# Reading a nanobody interface on a DUF600 family protein

The target is a DUF600 family protein from Salinimonas sediminis, possibly a single domain of it, and the binder is a 124-residue nanobody.

Target sequence: MNTMEKQIEILNKLANIMIESYNYKYHKLVCNFELDLEDESVGQEFYSVYDGRRSNLLLDDPDWIVSDLIFDLQNEMYLHTGGRWNAFTLTILQNGESSTDFKYG

Starting nanobody: QVQLVESGGGLVQAGGSLRLSCAASRRTDSIAIMAWFRQAPGKEREFVAKINWYDGSTTYGDSVKGRFTISRDKGKNTVYLQMDSLKPEDTAVYYCAANHVVVGSNSERVFAYWGQGTQVTVSS

Folding the sequences together gives this model.
Amino acid sequence: MNTMEKQIEILNKLANIMIESYNYKYHKLVCNFELDLEDESVGQEFYSVYDGRRSNLLLDDPDWIVSDLIFDLQNEMYLHTGGRWNAFTLTILQNGESSTDFKYG
Amino acid sequence: QVQLVESGGGLVQAGGSLRLSCAASRRTDSIAIMAWFRQAPGKEREFVAKINWYDGSTTYGDSVKGRFTISRDKGKNTVYLQMDSLKPEDTAVYYCAANHVVVGSNSERVFAYWGQGTQVTVSS
């Protein structure tokens, strides 16, 4: 499996976790991930938006896999691009379309 | 979680038709894409067709184009696979699959939810 296929799989797993964590209507779901490489930890800010109103949430991650997925994604992208981002936003729309935004430096 | 149940499989003669159904029971408002895959004995699972739940757009595997039609009924939370001009090569277990987000790949690895499968046997 090449690095692009691995990135797609990881993003799909993260997105499915976000959607499974929230059982109500939304126009979008957003999760901001912030990496701390020194502590090997991932800060998570998860929320929904419906009719312009934000509701703050927690990811339902009983198997404790989200931070592993984030570090795996960063490493796969580093192998592909040579750059290391330290923050990442995943946005999911109600129609199932998604978008990513990576912050460097 | 999404739960998927396939039905409509059976025995049919070559040249015949079957219609498969897949009913989704939970989180149906969060499904973005549904698909059919199939697996013949001793072969890898093969992509058959997929449909975008919102806009109805479809994609087909090369081996079934022109013979199979995927469709959806939002009111029944069900996707269908109409199989026409069946050949013995179409003999397989057919699986329904679903995912919460749209992904541009037809790989089985991008579908998070799977049914148990329904057998289709096409005799000559």

Residues are numbered sequentially along each chain, not by an antibody scheme. Every structure and outcome here comes from computer prediction, and none is measured.

The starting nanobody lays its CDR3 loop along a target helix. Binder Asn99 hydrogen-bonds to target Asn12 and Asn16, and the backbone of binder Val110 also bonds to Asn12. Binder His100 and Tyr113 both bond to target Glu20, while binder Arg109 rests against target Met1 and Glu9. Binder Val101 touches target Ala15 and Ile92, and binder Val102 pairs backbone to backbone with target Gly96, in a strand.

From CDR1, Arg27 forms a salt bridge with target Glu20 and bonds to Asn23 and the backbone of Ile19 and Tyr22. From CDR2, Tyr54 meets target Gln94 and Asn95. Each round modifies the best design so far, called the incumbent, and is compared with it.

## Round 1: p.Asn99Ser

Per the model, binding after p.Asn99Ser moves downward. The CDR3 asparagine bonds to target Asn12 and Asn16, a helical turn apart, whereas serine holds no lasting contact. Its short side chain probably cannot span the pair as an amide can. The starting design remains the incumbent.

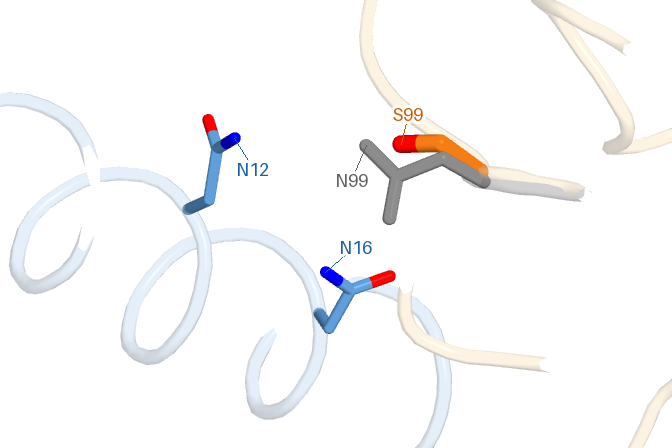
Binder p.Asn99Ser beside target Asn12 and Asn16, with the old side chain gray, the new one orange and target residues blue. The close-ups each come from a single predicted structure, whose polar contacts are dashed; only those that persist from model to model count as bonds in the text.

## Round 2: p.Ser105Tyr + p.Tyr113Phe

Were the binder to take on p.Ser105Tyr + p.Tyr113Phe, the predicted result would be improved binding. Ser105 has no stable partner, but tyrosine lies against target Glu5 and Ile8, extending CDR3's coverage of the helix. Phe113 loses the hydroxyl that bonded to target Glu20 yet still leans on that residue. The added aromatic surface is a plausible cause, though this round cannot separate the substitutions. Both are carried forward.

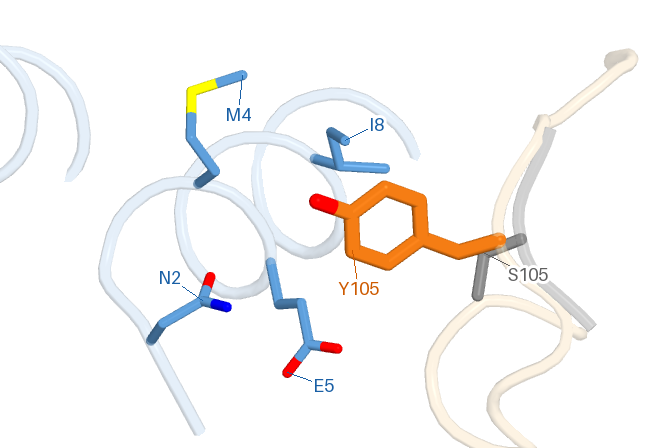
Binder p.Ser105Tyr beside target Asn2, Met4, Glu5 and Ile8.

## Round 3: p.Tyr105Asp + p.Ala112Tyr

In the p.Tyr105Asp + p.Ala112Tyr variant, modelled recognition of the target is poorer. Aspartate gives up the ring's contacts with target Glu5 and Ile8 and brings negative charge to an acidic neighbourhood. Tyr112 presses against target Asn16, which alanine only grazes, but the pair still falls short. Neither is kept.

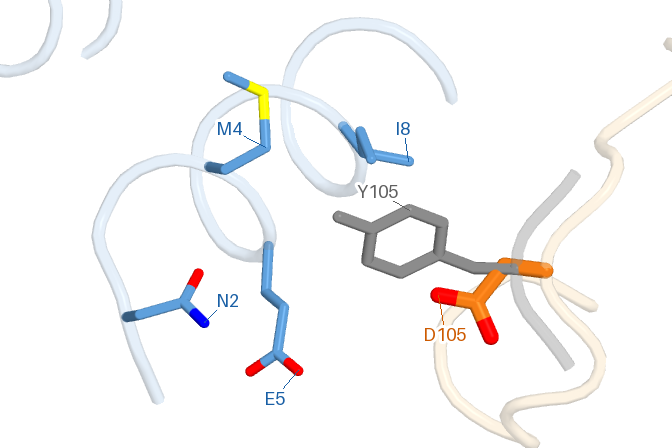
Binder p.Tyr105Asp beside target Asn2, Met4, Glu5 and Ile8.

## Round 4: p.Val103Ile

When p.Val103Ile is applied, the predicted hold on the target weakens. Valine just brushes target Ile8 and Asn12; isoleucine sits against Leu11, Asn12 and Ser98 and bonds to Asn12 through its backbone. However, binder Val102 loses its packing with target Gly96 and Glu97, and binder Tyr105 leaves target Glu5. The extra bulk seems to displace its neighbours, so valine stays.

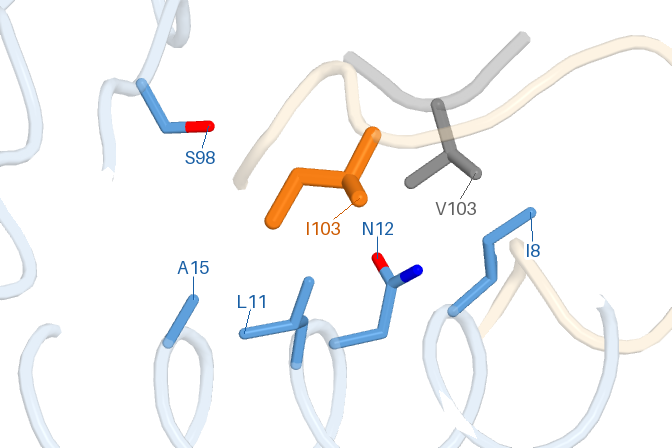
Binder p.Val103Ile among target Ile8, Leu11, Asn12, Ala15 and Ser98.

## Round 5: p.Arg27Tyr + p.Tyr54Thr

The computed annotation for p.Arg27Tyr + p.Tyr54Thr is strongly affinity-reducing. The pair removes both Arg27, with its polar network around target Glu20 and Asn23, and the Tyr54 ring that lies on target Asn95. The model can no longer place the nanobody reliably, so there are no new contacts to read, and either substitution could be responsible. The incumbent stands.

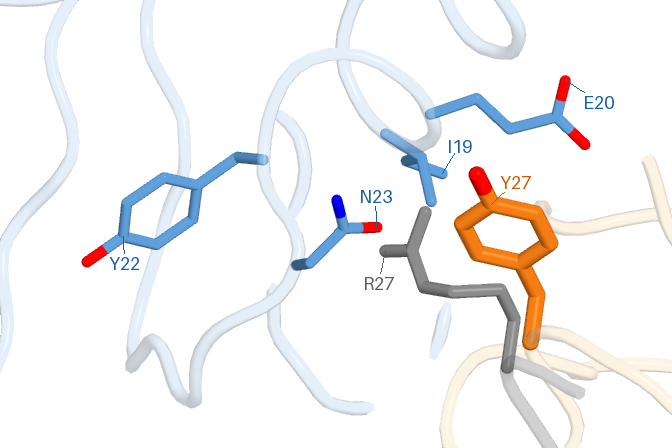
Binder p.Arg27Tyr beside target Ile19, Glu20, Tyr22 and Asn23.

## Round 6: p.Val102Asn + p.Val110Met

By prediction, p.Val102Asn + p.Val110Met may render the binder more potent at binding than the incumbent. Asn102 preserves the backbone pairing with target Gly96 and adds a hydrogen bond to Glu97. Met110 retains the backbone bond to target Asn12, and its long, flexible side chain spreads over Glu5, Ile8 and Glu9.

Nearby, binder Val103 settles against target Ile8 and Asn12, and binder Ser107 gains a bond to target Glu5. Either substitution could contribute, and both enter the incumbent.

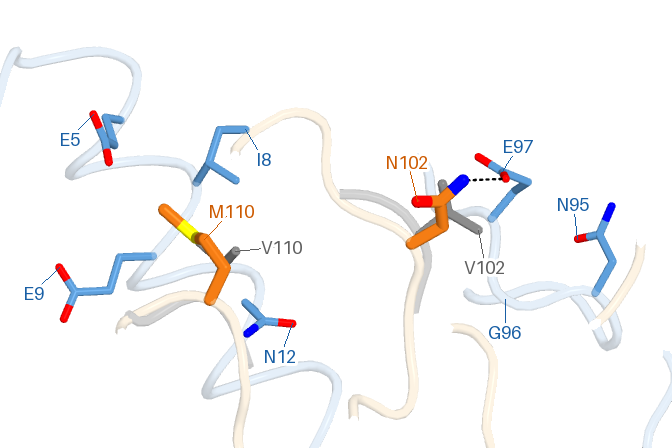
Binder p.Val102Asn + p.Val110Met with target Glu5, Ile8, Glu9, Asn12, Asn95, Gly96 and Glu97.

## Round 7: p.His100Leu

Per the model, binding after p.His100Leu drops sharply. His100 lies against target Asn16, Ile19 and Glu20, bonding to Glu20 and, through its backbone, to Asn16. With leucine, no trustworthy complex emerges. The site probably needs histidine's combination of a flat ring and hydrogen bonding, so histidine stays.

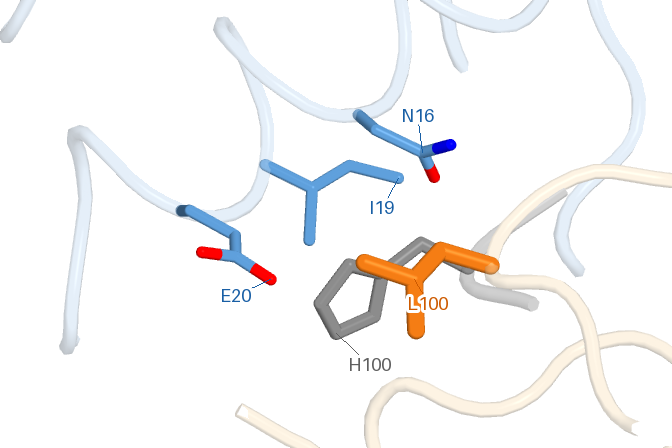
Binder p.His100Leu beside target Asn16, Ile19 and Glu20.

## Round 8: p.Tyr105Trp + p.Phe113Arg

Were the binder to take on p.Tyr105Trp + p.Phe113Arg, the expected result would be weaker binding. Tryptophan keeps tyrosine's contacts with target Glu5 and Ile8, reaches Met4 and hydrogen-bonds to Glu5. Arg113 replaces a light touch on target Asn16 and Glu20 with a salt bridge to Glu20, but binder Arg27 loses its own bridge there. The arginines may compete for the carboxylate, though tryptophan's share is unknown. Both substitutions are dropped.

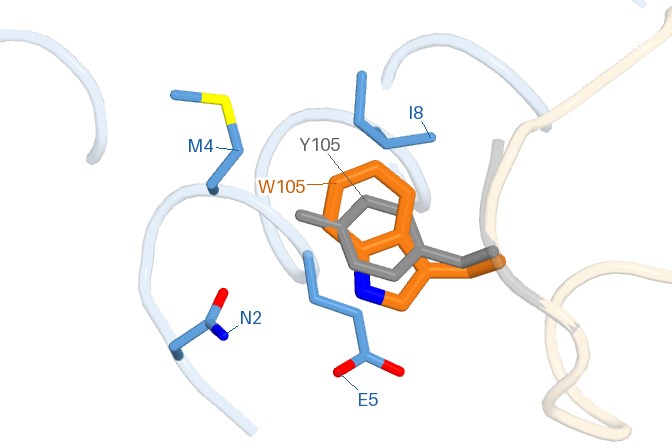
Binder p.Tyr105Trp beside target Asn2, Met4, Glu5 and Ile8.

## Round 9: p.Ser30Trp + p.His100Leu

In the p.Ser30Trp + p.His100Leu variant, predicted recognition is far poorer. Ser30, in CDR1, only skims target Ile19, while His100 holds Asn16, Ile19 and Glu20. The variant finds no dependable placement. Leu100 does this alone, so we learn little about Trp30 except that it offers no rescue. Neither is kept.

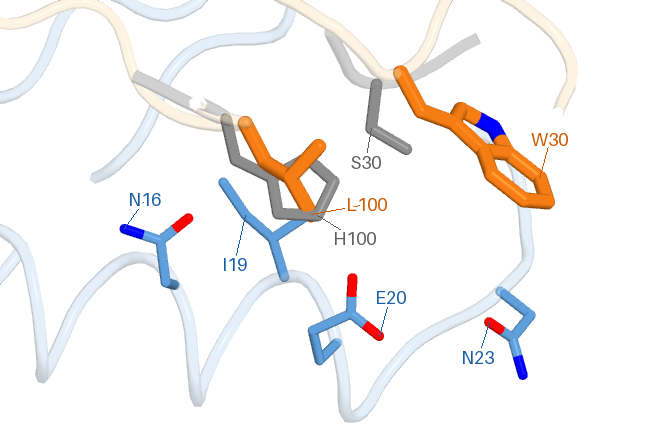
Binder p.Ser30Trp + p.His100Leu, laid onto the incumbent's pose, with target Asn16, Ile19, Glu20 and Asn23.

## Round 10: p.His100Ile

When p.His100Ile is applied, the modelled hold on the target weakens greatly. Isoleucine, like leucine, has no side-chain group to bond with target Glu20, and the docking again becomes uncertain. Two differently branched aliphatic residues faring alike suggests that hydrophobic bulk cannot replace the polar ring. His100 remains.

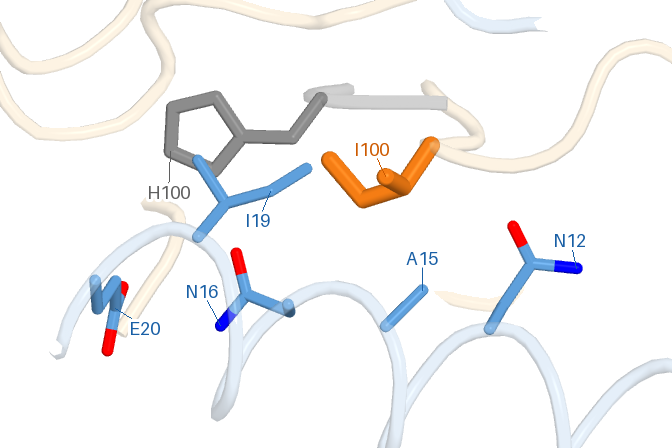
Binder p.His100Ile among target Asn12, Ala15, Asn16, Ile19 and Glu20.

## Round 11: p.Asn99Ser

The computed annotation for p.Asn99Ser, now made on the current incumbent, is strongly affinity-reducing. Serine bonds to target Asn16 but not Asn12. Binder Asn102 also loses its bonds to target Gly96 and Glu97, and binder Met110 its backbone bond to target Asn12. New contacts from binder Val101 to target Asn12, and from binder Ala112 to target Asn16, do not compensate. Asn99 appears to keep the whole loop in register, and it is retained.

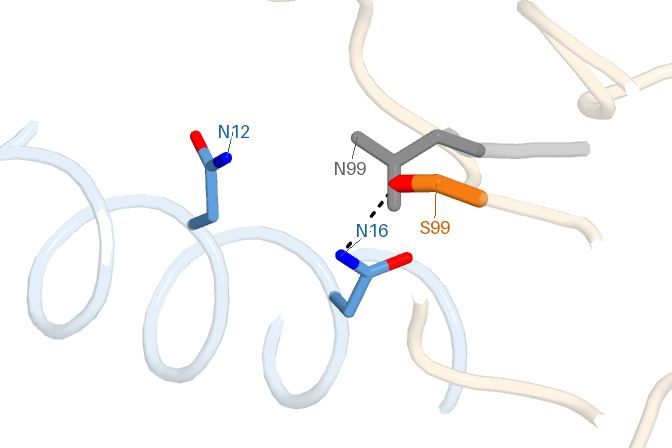
Binder p.Asn99Ser beside target Asn12 and Asn16.

## Round 12: p.Tyr105Ser

By prediction, p.Tyr105Ser may render the binder far less potent at binding than the incumbent. This reversion isolates the tyrosine. Its contacts with target Glu5 and Ile8 vanish, and binder Ser107 and Met110 also let go of Glu5. The ring likely both covers the helix and steadies neighbouring CDR3 residues. Tyr105 stays.

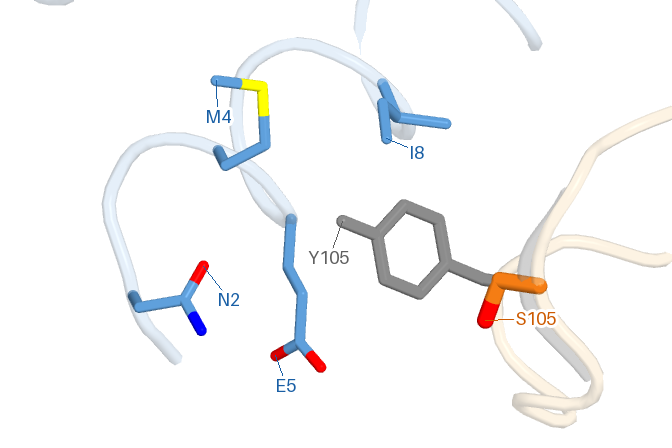
Binder p.Tyr105Ser beside target Asn2, Met4, Glu5 and Ile8.

## Round 13: p.Tyr54Lys + p.Ser107Trp

Per the model, binding after p.Tyr54Lys + p.Ser107Trp moves downward. Lysine scarcely reaches target Asn95, where tyrosine rests, and Trp107 trades serine's hydrogen bond to target Glu5 for packing. Binder Gln1 and Arg27 gain contacts with target Glu20, while binder Val101 leaves target Ala15 and binder Asn102 loses its bonds to target Gly96 and Glu97. This suggests a shifted pose, attributable to neither substitution alone. The incumbent is unchanged.

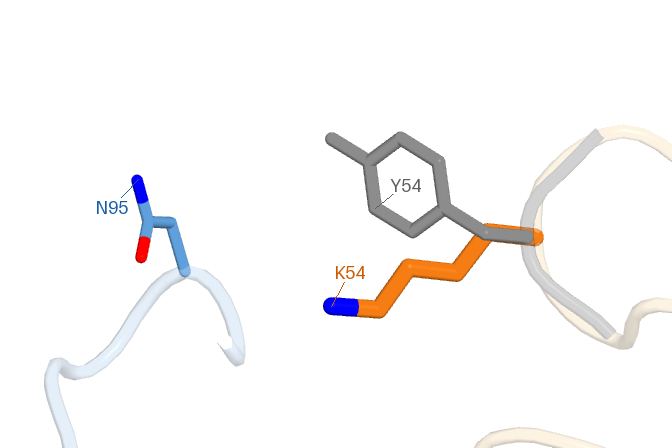
Binder p.Tyr54Lys beside target Asn95, with the old binder laid onto the new pose.

## Round 14: p.Arg27Lys + p.Ser107Thr

Were the binder to take on p.Arg27Lys + p.Ser107Thr, predicted binding would be about the same. Lysine keeps the bonds to target Asn23 and the backbone of Ile19 and Tyr22, although it touches Glu20 without a salt bridge. Threonine keeps a hydrogen bond to target Glu5. Preserving most of the polar chemistry seems sufficient, but with no clear gain, neither is adopted.

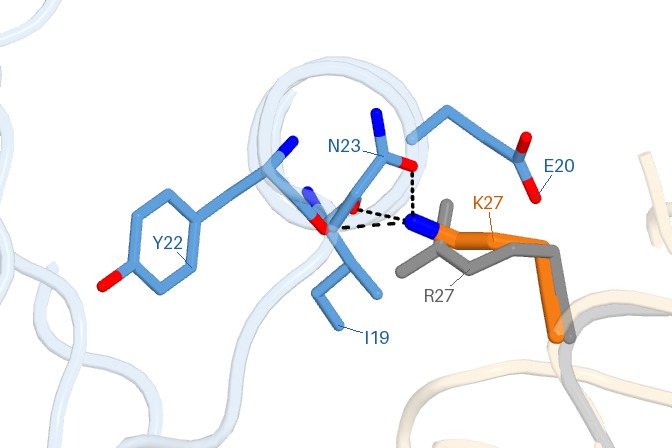
Binder p.Arg27Lys beside target Ile19, Glu20, Tyr22 and Asn23.

## Round 15: p.Asn52Ser + p.Phe113Val

In the p.Asn52Ser + p.Phe113Val variant, modelled recognition is poorer. Asn52, in CDR2, grazes target Glu97, and Phe113 grazes target Asn16 and Glu20; their smaller replacements hold no contact. Binder Arg27 loses its salt bridge, His100 its backbone bond to target Asn16, and Val103 its contact with target Ile8. Peripheral residues may therefore support the central ones. Both substitutions are discarded.

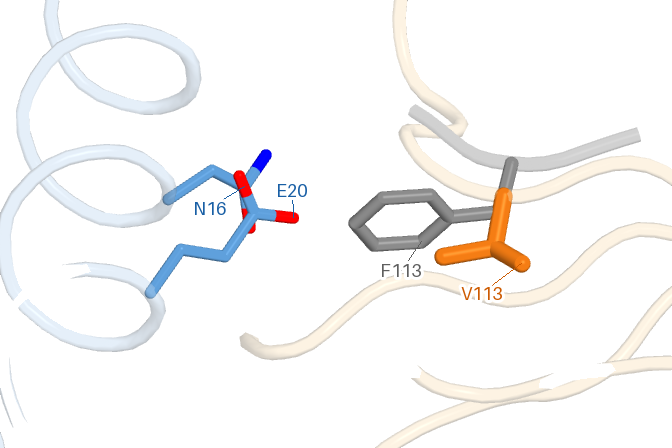
Binder p.Phe113Val beside target Asn16 and Glu20.

## Round 16: p.Val103Tyr

When p.Val103Tyr is applied, the predicted hold on the target weakens. Tyrosine keeps valine's contacts with target Ile8 and Asn12, reaches Leu11, and bonds to Ser98 and the Leu11 backbone. Yet binder His100 loses its bond to target Asn16, Val101 its contact with target Ala15, and Asn102 its bond to target Glu97. As with isoleucine, a larger residue seems to gain locally at its neighbours' expense. Val103 remains.

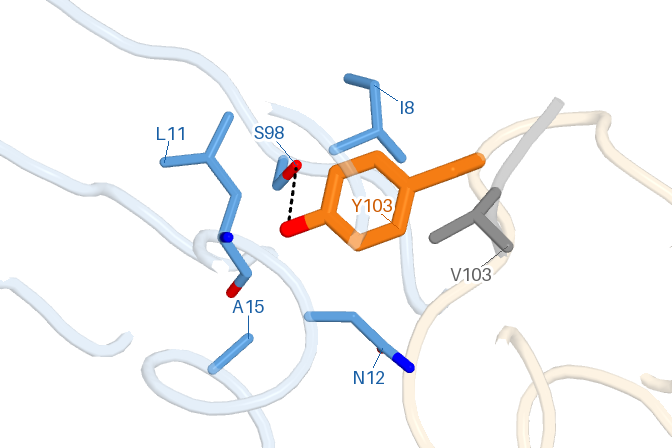
Binder p.Val103Tyr among target Ile8, Leu11, Asn12, Ala15 and Ser98.

## Round 17: p.Asn102Val + p.Phe113Leu

The computed annotation for p.Asn102Val + p.Phe113Leu is affinity-reducing. Valine still pairs with target Gly96 but swaps the Glu97 hydrogen bond for packing, and Leu113 only brushes target Glu20. Binder Val101 gains contact with target Ile92, while binder Arg27 loses its salt bridge and its bonds to the target backbone. That bridge has gone in each variant replacing Phe113, hinting that the ring supports it, although each carries another substitution. The incumbent holds.

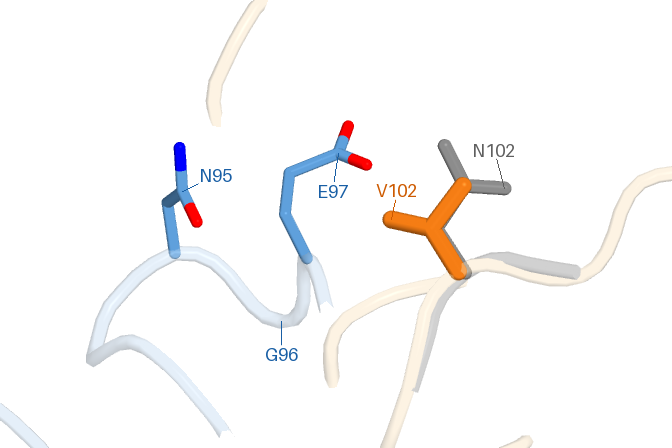
Binder p.Asn102Val beside target Asn95, Gly96 and Glu97.

## Round 18: p.Ile33Thr

By prediction, p.Ile33Thr may render the binder more potent at binding than the incumbent. Neither isoleucine nor threonine at this CDR1 position has a persistent target contact, so the contacts do not explain the gain. An effect on loop shape is possible but unproven. The substitution is kept.

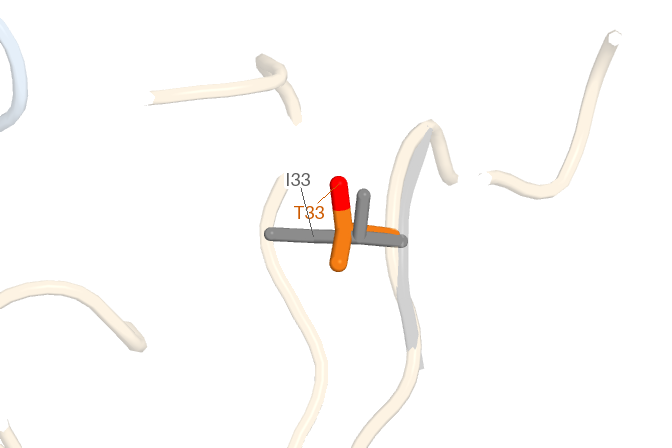
Binder p.Ile33Thr, with no target residue close enough to draw.

## The final design

The best design carries p.Ile33Thr + p.Val102Asn + p.Ser105Tyr + p.Val110Met + p.Tyr113Phe. It is predicted to bind far better than the start, with a confidently modelled interface.

Final nanobody: QVQLVESGGGLVQAGGSLRLSCAASRRTDSIATMAWFRQAPGKEREFVAKINWYDGSTTYGDSVKGRFTISRDKGKNTVYLQMDSLKPEDTAVYYCAANHVNVGYNSERMFAFWGQGTQVTVSS

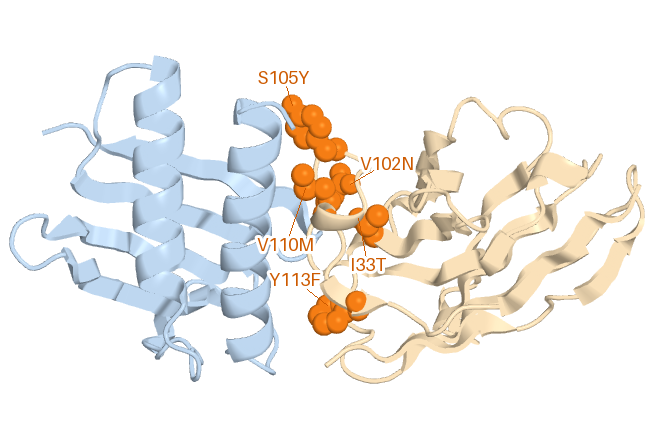
The final complex, with the target pale blue, the binder pale orange and side chains that differ from the start as orange spheres.

## What this target wants from a binder

The predictions favor a CDR3 that follows the target helix with a polar centre: an amide at binder position 99 for target Asn12 and Asn16, and histidine at 100 for target Asn16, Ile19 and Glu20. Toward the helix's start, they favor binder Tyr105 over target Met4, Glu5 and Ile8, with a compact valine at 103.

Evidence from paired substitutions is less direct. It favors binder Met110 on the helix, Asn102 against target Gly96 and Glu97, a small hydroxyl-bearing residue at 107 for target Glu5, and aromatic rings at 54 and 113. Binder position 27 appears to suit a long, positively charged hydrogen-bond donor, either arginine or lysine. Thr33 is favored for reasons the interface does not reveal.

The predictions argue against serine at binder position 99, aliphatic replacements at 100, extra bulk at 103 and small residues at 105, and more tentatively against a second arginine at target Glu20. On this surface, a new contact is best judged alongside those it costs elsewhere.